Scientist: A phenylalanine on a target loop sits between both chains of this antibody Fv. The target is a putative endonuclease related to Holliday junction resolvase, from Gammaproteobacteria.

Target: MDGFQFEAFLVEIFQTIGYEVKETKNTADQGADLFVSRFGKNMVIQAKNYSGSVGNAAVQQAISAKAFYGCDEAMVVTNSYYTKSAKELAGTSGVWLIDREGLQSYLDDYNQKLIEVF

Starting antibody: VH: QVQLVQSGAEVKKPGASVKVSCKAFGYTLTFAYIHWVRQAPGQGLEWVGWISSVNGKTNYAQKFQGRVTMTRDTSISTAYMELSRLRSDDTAVYYCARSEFYLGPFDIWGQGTMVTVSS VL: DIQMTQSPSSVSASVGDRVTIACRASESISDELNWYQQRPGKAPQLLIYAASSLHSGVPSRFSGSGSGTDFTLTINSLQPEDFATYYCQQSYNDPITFGGGTKLEIK

Backbone model:
């Protein structure tokens, strides 16, 4: 799955869960790949499609994007795992981290909703 | 479908502790604030506190500070509330509820857990 | 702490009536006011968030209005399933606080 496929996949999941989703066009100049909103609140999302672990830089990008865009929350999502230092920075800064297992849980919920429709 | 399922009813004596669980189904607990709210028989809703699933930070209502402990185990998508030194006026239904944002609305509620404290 | 005052504490009404429930905050909470419905023996359910936004699946006969300190829940053309207790809740600051509730009963 390439980076464009990964982001499209995330858009579909968040929309199905109940979020309004806005993609950044082709380039995330200020460290934001997606914006999601629900309940009058918004969140900036960094999407990382890596074969290796996700480090501090991704969390720092999410913190910066949150501040720049004035979002209520920030999240990093990956099909991989986070380093210990990334988890520590996210915990201190309140950035949500979704790893492979978390992403699998969203996929399971998404598939269940599709089954319920049919 | 997203659900919060709570542990069963408890009967306790004054001075004991109770620990109520709140398990999430149909999503991961990795980006939620779990709030606890209680309701004494025939009374209104009273906020107890919240726990952040991302870092385990908590905020408790002053009334419960020193008696309540909230924890979570994200590996099994479960939050817990423990209330110690129980007294008869702690008799209530205890609800857990989810908010996806700090100070967001409570869009999903557990079914409630009746805790009865009697001598 | 922000105190939330609901009025009336109870109201009797007939199916088809229009009912209005008031909620007042002790200080400005902007539009950070939520409404919940609690049927007897059930957990509360979210009706309205951000003062006036209907939660998914909530019938359009429910509406909310207000900002600052004064808020209103209106039920147009009351239905049998609407007989319940209604709570307002501020989510502007910790600690989160609820109004005392309004019990809506069949006349």
């Amino acid at each position: 799955m390439d980076g464009f496929q990964f982001e499209a996949f995330l858009v579909e999941i968040f929309q199905t869960i109940g979020y309004e989703v806005k993609e950044t066009k082709n380039t995330a100049d200020q460290g934001a790949d997606l914006f999601v909103s629900r309940f009058g609140k918004n969140m900036v999302i960094q999407a990382k499609n890596y074969s290796g672990s996700v480090g501090n830089a991704a969390v720092q990008q999410a913190i910066s994007a949150k501040a720049f865009y004035g979002c209520d929350e920030a999240m990093v999502v990956t099909n991989s795992y986070y380093t210990k230092s990334a988890k520590e920075l996210a915990g201190t800064s309140g950035v949500w981290l979704i790893d492979r297992e978390g992403l699998q849980s969203y996929l399971d919920d998404y598939n269940q909703k599709l089954i319920e429709v049919f | 479908q997203v659900q919060l399922v709570q542990s069963g009813a408890e009967v306790k004596k004054p001075g004991a502790s109770v620990k109520v669980s709140c398990k999430a189904f149909g999503y991961t607990l990795t980006f939620a604030y779990i709030h606890w709210v209680r309701q004494a028989p025939g009374q209104g809703l009273e906020w107890v506190g919240w726990i952040s699933s991302v870092n385990g930070k908590t905020n408790y209502a002053q009334k419960f500070q020193g008696r309540v402990t909230m924890t979570r185990d994200t590996s099994i998508s479960t939050a817990y509330m423990e209330l110690s030194r129980l007294r008869s006026d702690d008799t209530a239904v205890y609800y857990c509820a989810r908010s996806e944002f700090y100070l967001g609305p409570f869009d999903i509620w557990g079914q409630g857990t009746m805790v009865t404290v009697s001598s | 702490d922000i105190q939330m005052t609901q009025s009336p504490s109870s109201v009797s009404a007939s199916v088809g009536d229009r009912v209005t429930i008031a909620c007042r905050a002790s200080e400005s909470i902007s539009d950070e006011l939520n409404w919940y419905q609690q049927r007897p023996g059930k957990a509360p359910q979210l009706l309205i968030y951000a003062a006036s936004s209907l939660h998914s699946g909530v019938p359009s006969r429910f509406s909310g209005s207000g900002s600052g300190t004064d808020f209103t829940l209106t039920i147009n053309s009351l239905q049998p399933e609407d007989f319940a207790t209604y709570y307002c809740q501020q989510s502007y600051n910790d600690p989160i606080t609820f109004g005392g509730g309004t019990k809506l009963e069949i006349k």

Colleague: That is Phe39. The site also includes Tyr19 on another loop and strands bearing Arg38, Lys41, Glu73, Met75 and Trp96. Target residues take no prefix; H: and L: mark the antibody's heavy and light chains, each numbered sequentially. All structures and outcomes here are computed, not measured, and real binding may differ.

Scientist: Does H:Phe101Met bring stronger binding than our starting baseline?

Colleague: No, predicted binding weakens sharply. In CDR-H3, the ring lies against Tyr19, Arg38, Lys41, Asn42, Met43 and Glu73. With methionine, the antibody cannot be placed reliably, suggesting that a flexible chain poorly replaces that broad surface.

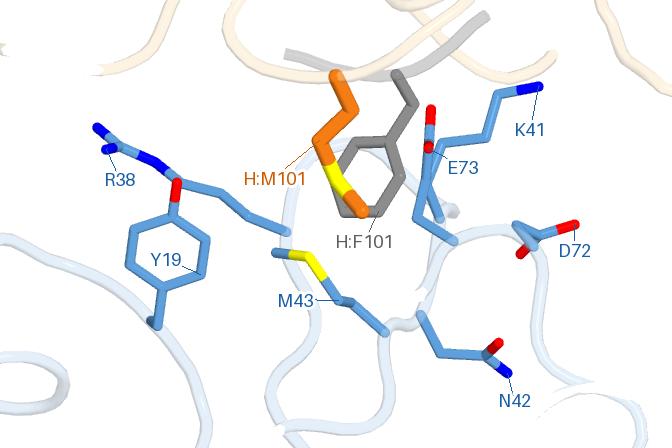
H:Phe101Met, with the old side chain gray, the new orange, and target residues including Tyr19, Arg38 and Glu73 blue. These views use one predicted model apiece and draw its polar contacts as dashes; the text goes by what most predictions agree on, which may be fewer bonds.

Scientist: Say we introduce H:Phe31Tyr + H:Asp107Glu. Gain, loss or no real change?

Colleague: A predicted loss. H:Phe31 in CDR-H1 touches Met75, Trp96, Ile98 and Tyr106, while H:Asp107 in CDR-H3 meets Phe39. The candidate's geometry is uncertain, so contacts cannot explain the loss.

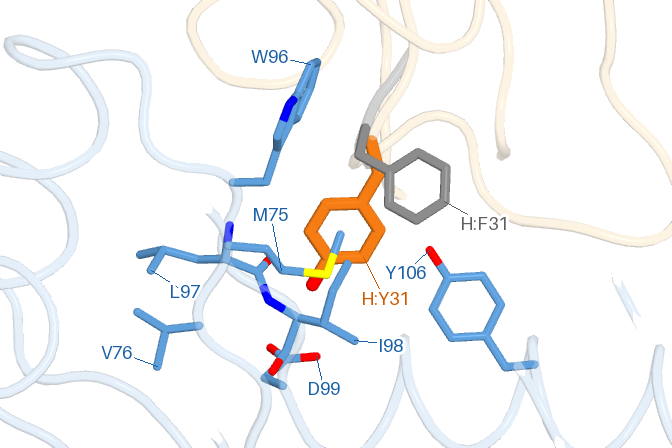
H:Phe31Tyr overlaid on the baseline pose, near Met75, Trp96 and Tyr106.

Scientist: Tell me whether H:Phe31Arg + H:Ser52Asn gains or loses affinity.

Colleague: It gains greatly in predicted affinity and becomes the baseline. Arginine keeps the packing on Met75, Trp96 and Ile98 and adds Met43, while its tip hydrogen-bonds to Tyr19 and Tyr106 and forms a salt bridge with Glu73. In CDR-H2, H:Asn52 rests on Trp96, which serine only grazes. H:Thr30 gains contact with Gly102, though H:Tyr33 loses its hydrogen bond to Glu73.

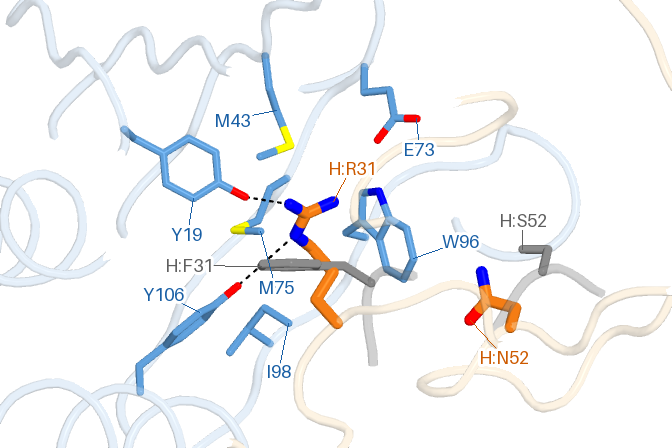
H:Phe31Arg + H:Ser52Asn with Tyr19, Glu73, Trp96 and Tyr106.

Scientist: Judge H:Asp107Met + L:Tyr49Phe: does binding drop?

Colleague: Yes, predicted binding drops steeply. Both original residues flank Phe39, and no dependable arrangement emerges after substitution. Their polar groups may matter even beside a hydrophobic ring.

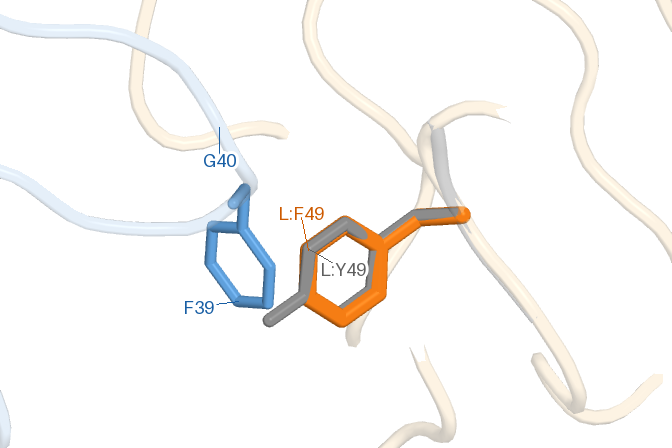
L:Tyr49Phe overlaid on the baseline pose, beside Phe39 and Gly40.

Scientist: True or false: H:Arg31Phe strengthens binding.

Colleague: False; modelled binding gets much weaker. Phenylalanine settles against Ile98, Gly102, Ser105 and Tyr106, without arginine's hydrogen bonds or salt bridge. Since H:Asn52 stays, this isolates arginine's contribution.

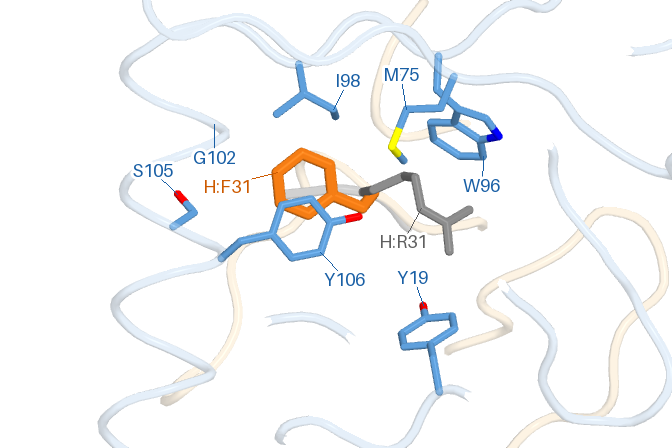
H:Arg31Phe with Tyr19, Ile98, Ser105 and Tyr106.

Scientist: So if I introduce H:Tyr27Ile + H:Lys57Thr, does binding go down?

Colleague: No, it holds steady in the prediction, and the baseline stays. Isoleucine preserves tyrosine's contact with Asp109, and threonine gives up only lysine's faint touch on Gly91.

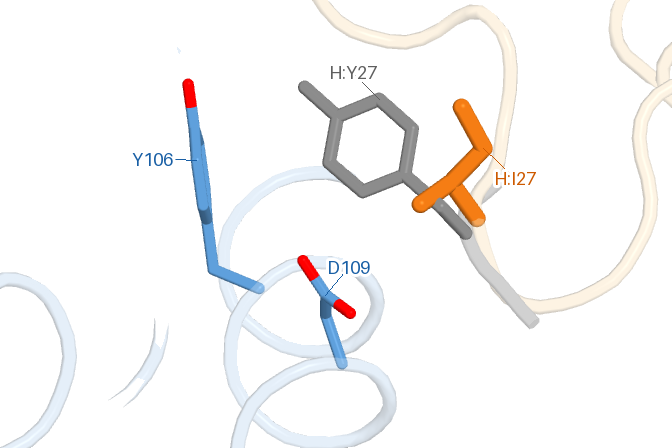
H:Tyr27Ile beside Tyr106 and Asp109.

Scientist: Does H:Tyr102Met bind more strongly than the baseline?

Colleague: Yes, stronger binding is predicted, and it carries forward. Either residue hydrogen-bonds to Glu73 through its own backbone, so the benefit may be indirect. L:Leu46 reaches Phe39, and the L:Ser91 backbone bonds to Lys41. However, H:Arg31 loses its salt bridge, H:Phe101 leaves Tyr19, and L:Glu32 approaches the like-charged Asp72.

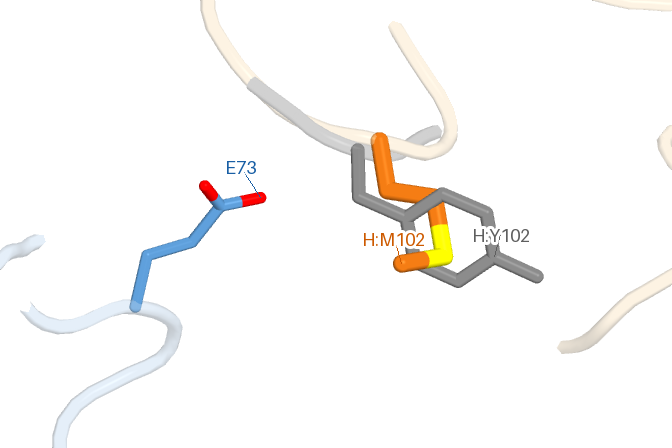
H:Tyr102Met beside Glu73.

Scientist: Say we build in H:Ala32Lys + H:Gly104Asp. Gain, loss or neither?

Colleague: A large computed loss. The small originals just brush Trp96 and Lys41, respectively. Larger, charged replacements may not fit, but the candidate's placement is too uncertain to tell.

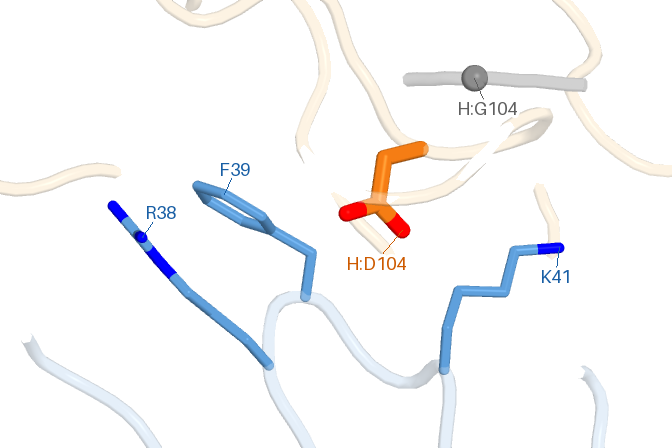
H:Gly104Asp with Arg38, Phe39 and Lys41.

Scientist: Tell me whether H:Tyr33Gly + L:Tyr49Leu gains or loses affinity.

Colleague: It loses predicted affinity heavily, with no trustworthy pose. H:Tyr33 lies against Glu73 and Trp96, and L:Tyr49 against Phe39, so removing both rings probably loosens separate patches together.

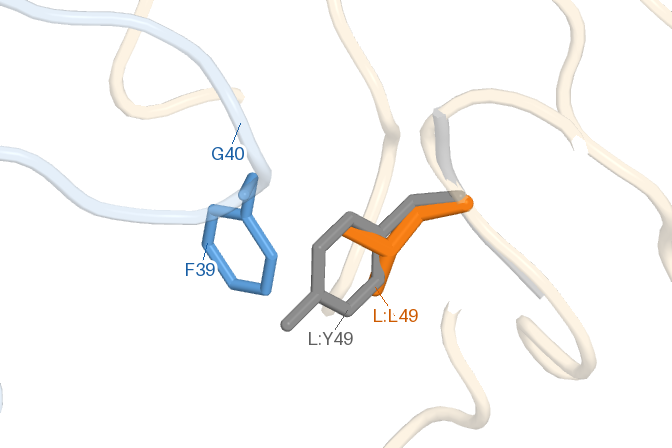
L:Tyr49Leu overlaid on the baseline pose, near Phe39 and Gly40.

Scientist: Judge H:Arg31Phe + H:Phe101Asn: does binding drop?

Colleague: Yes, modelled binding falls sharply, and the new contacts are unclear. The candidate removes both the arginine bonding to Tyr19 and Tyr106 and the ring spanning Arg38, Lys41, Asn42 and Glu73.

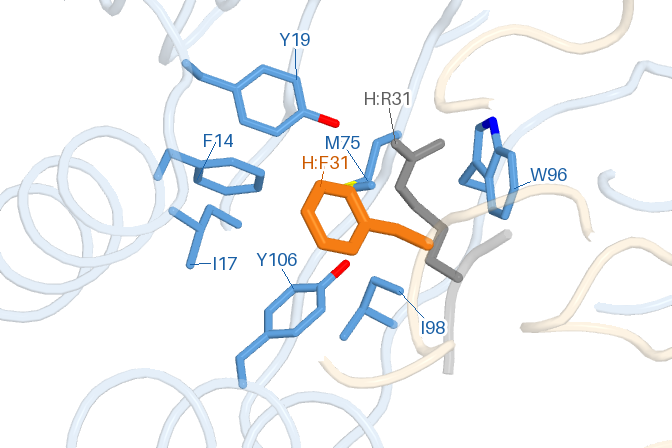
H:Arg31Phe with Tyr19, Met75, Trp96 and Tyr106.

Scientist: True or false: H:Asn52Tyr + L:Tyr49Asn strengthens binding.

Colleague: False; expected binding is far weaker. Tyrosine might crowd Trp96 where H:Asn52 fits, and asparagine might cover Phe39 poorly. Without a reliable structure, both remain guesses.

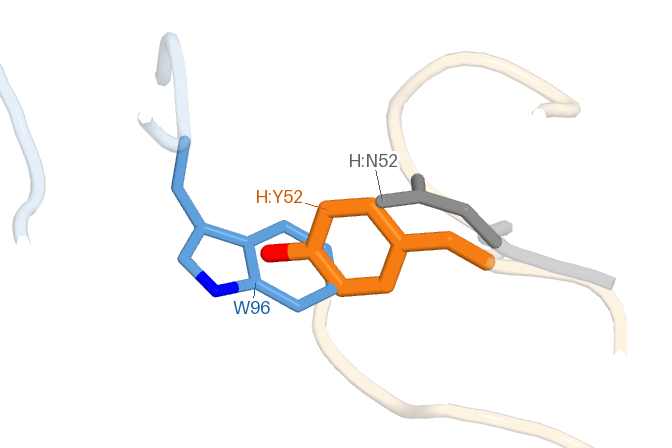
H:Asn52Tyr overlaid on the baseline pose, beside Trp96.

Scientist: So if I introduce L:Tyr49Leu alone, does binding go down?

Colleague: Yes, predicted binding drops. Leucine at this framework position still touches Phe39, but L:Leu46 and L:His55 no longer do. Tyrosine may help seat the target's ring among those neighbours.

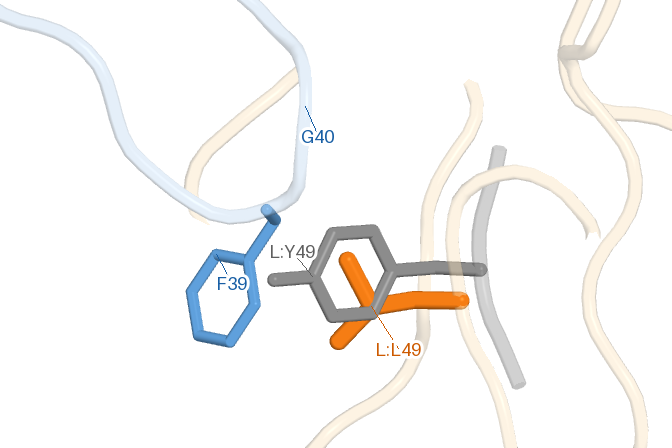
L:Tyr49Leu beside Phe39 and Gly40.

Scientist: Does H:Lys57Leu + H:Leu103Gly bring stronger binding?

Colleague: Yes, computed binding improves, making this the baseline. H:Leu57 nestles against helical Gly91, which lysine hardly reaches, while H:Gly103 grazes Lys41 where leucine has no stable contact. H:Phe101 regains Tyr19 and L:Glu32 is no longer close to Asp72, although the L:Leu46 and L:Ser91 contacts disappear. Either substitution could be responsible.

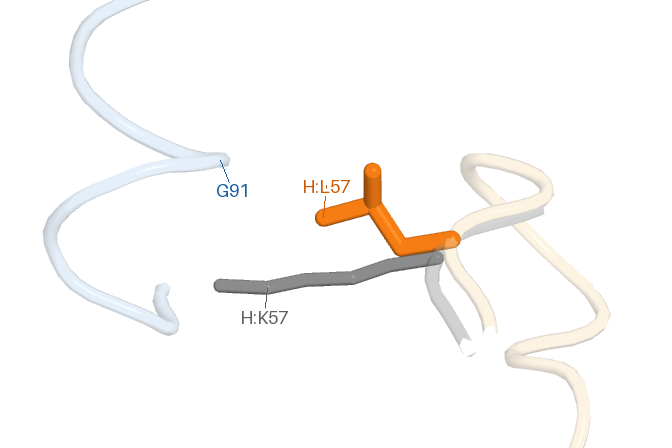
H:Lys57Leu beside Gly91.

Scientist: Say we make H:Tyr33Thr + H:Asp107Tyr. Gain, loss or no real change?

Colleague: A large predicted loss. H:Tyr107 retains contact with Phe39, but H:Thr33 loses Trp96. The antibody shifts, and despite some new packing, H:Arg31 loses its hydrogen bond to Tyr19 and H:Thr30 leaves Ser105 and Tyr106.

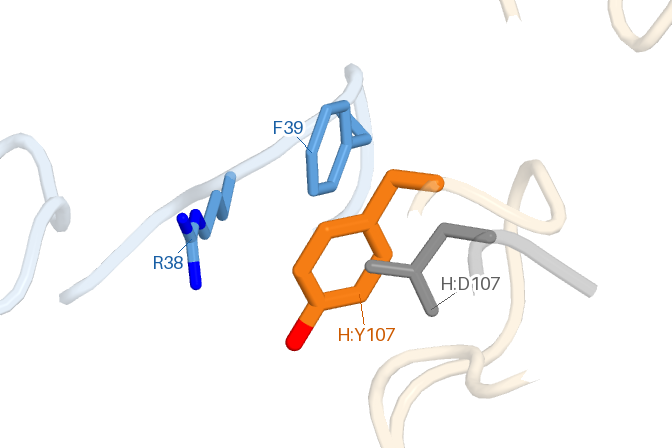
H:Asp107Tyr with Arg38 and Phe39.

Scientist: Tell me whether H:Tyr33His + H:Glu100Val gains or loses affinity.

Colleague: It loses modelled affinity. Histidine still meets Trp96, but valine trades glutamate's Arg38 salt bridge and Tyr19 hydrogen bond for contact with Phe39. That trade plausibly outweighs a new bond from H:Thr28 to the Ser105 backbone.

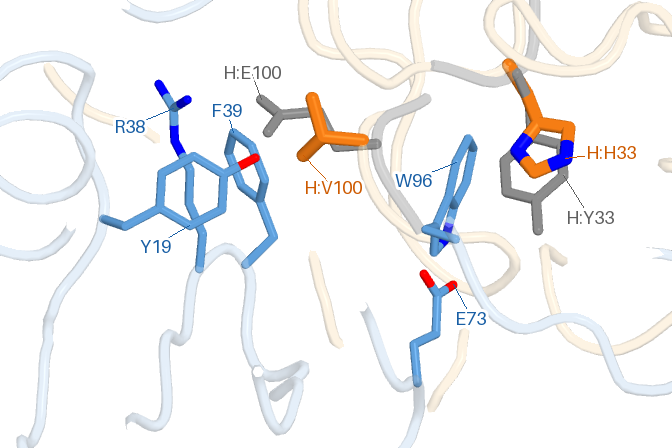
H:Tyr33His + H:Glu100Val with Tyr19, Arg38, Phe39 and Trp96.

Scientist: Judge H:Arg31Phe on the current baseline: does binding drop?

Colleague: Yes, a steep drop is predicted. Phenylalanine touches Tyr19, Met75, Trp96 and Tyr106 but cannot hydrogen-bond to the tyrosines as arginine does, so packing alone seems insufficient. H:Tyr33 regains its Glu73 bond, while H:Glu100 loses its Tyr19 bond and H:Phe101 leaves Glu73.

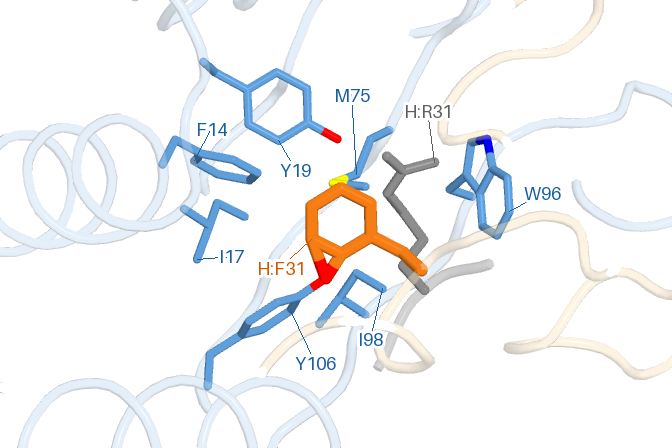
H:Arg31Phe among Tyr19, Met75, Trp96 and Tyr106.

Scientist: True or false: H:Glu100Ile + L:Tyr49Phe strengthens binding.

Colleague: False; predicted binding is much weaker. Isoleucine contacts Tyr19, Arg38 and Phe39 without glutamate's hydrogen bond or salt bridge. L:Phe49 still meets Phe39 but lacks the hydroxyl, and the two effects cannot be separated.

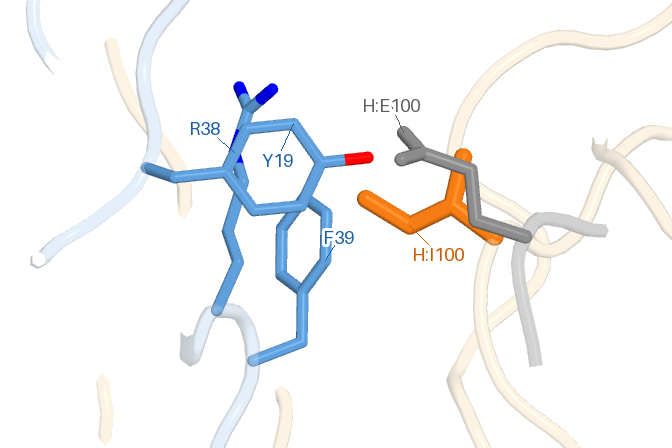
H:Glu100Ile with Tyr19, Arg38 and Phe39.

Scientist: Which candidate ranks best overall?

Colleague: The one carrying H:Phe31Arg + H:Ser52Asn + H:Lys57Leu + H:Tyr102Met + H:Leu103Gly. It is predicted to bind far better than the start, with a confidently modelled interface.

Its sequence: VH: QVQLVQSGAEVKKPGASVKVSCKAFGYTLTRAYIHWVRQAPGQGLEWVGWINSVNGLTNYAQKFQGRVTMTRDTSISTAYMELSRLRSDDTAVYYCARSEFMGGPFDIWGQGTMVTVSS VL: DIQMTQSPSSVSASVGDRVTIACRASESISDELNWYQQRPGKAPQLLIYAASSLHSGVPSRFSGSGSGTDFTLTINSLQPEDFATYYCQQSYNDPITFGGGTKLEIK

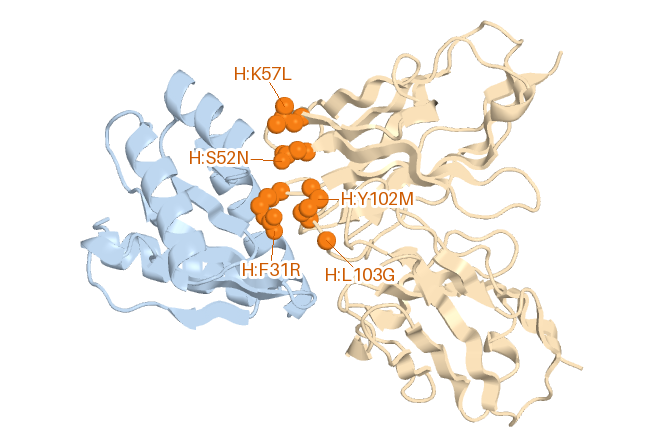
The whole final complex, target pale blue and antibody pale orange, with side chains differing from the start as orange spheres.

Scientist: What does this target want from a binder?

Colleague: The predictions favor packing combined with well-placed polar groups. The clearest case is H:Arg31, which lies along Met43, Met75 and Trp96 while bonding to Tyr19 and Tyr106. They also favor the aromatic H:Phe101 against the strands and L:Tyr49 beside Phe39, and methionine over tyrosine at H:102.

Evidence from paired substitutions is less certain, but supports an acidic H:Glu100 facing Arg38, H:Tyr33 and H:Asn52 on Trp96, H:Asp107 by Phe39, and a hydrophobic H:Leu57 together with H:Gly103. The predictions argue against enlarging and charging H:Ala32 and H:Gly104 together, removing the rings at H:101 or L:49, or trading the polar bonds at H:31 and H:100 for purely hydrophobic contact.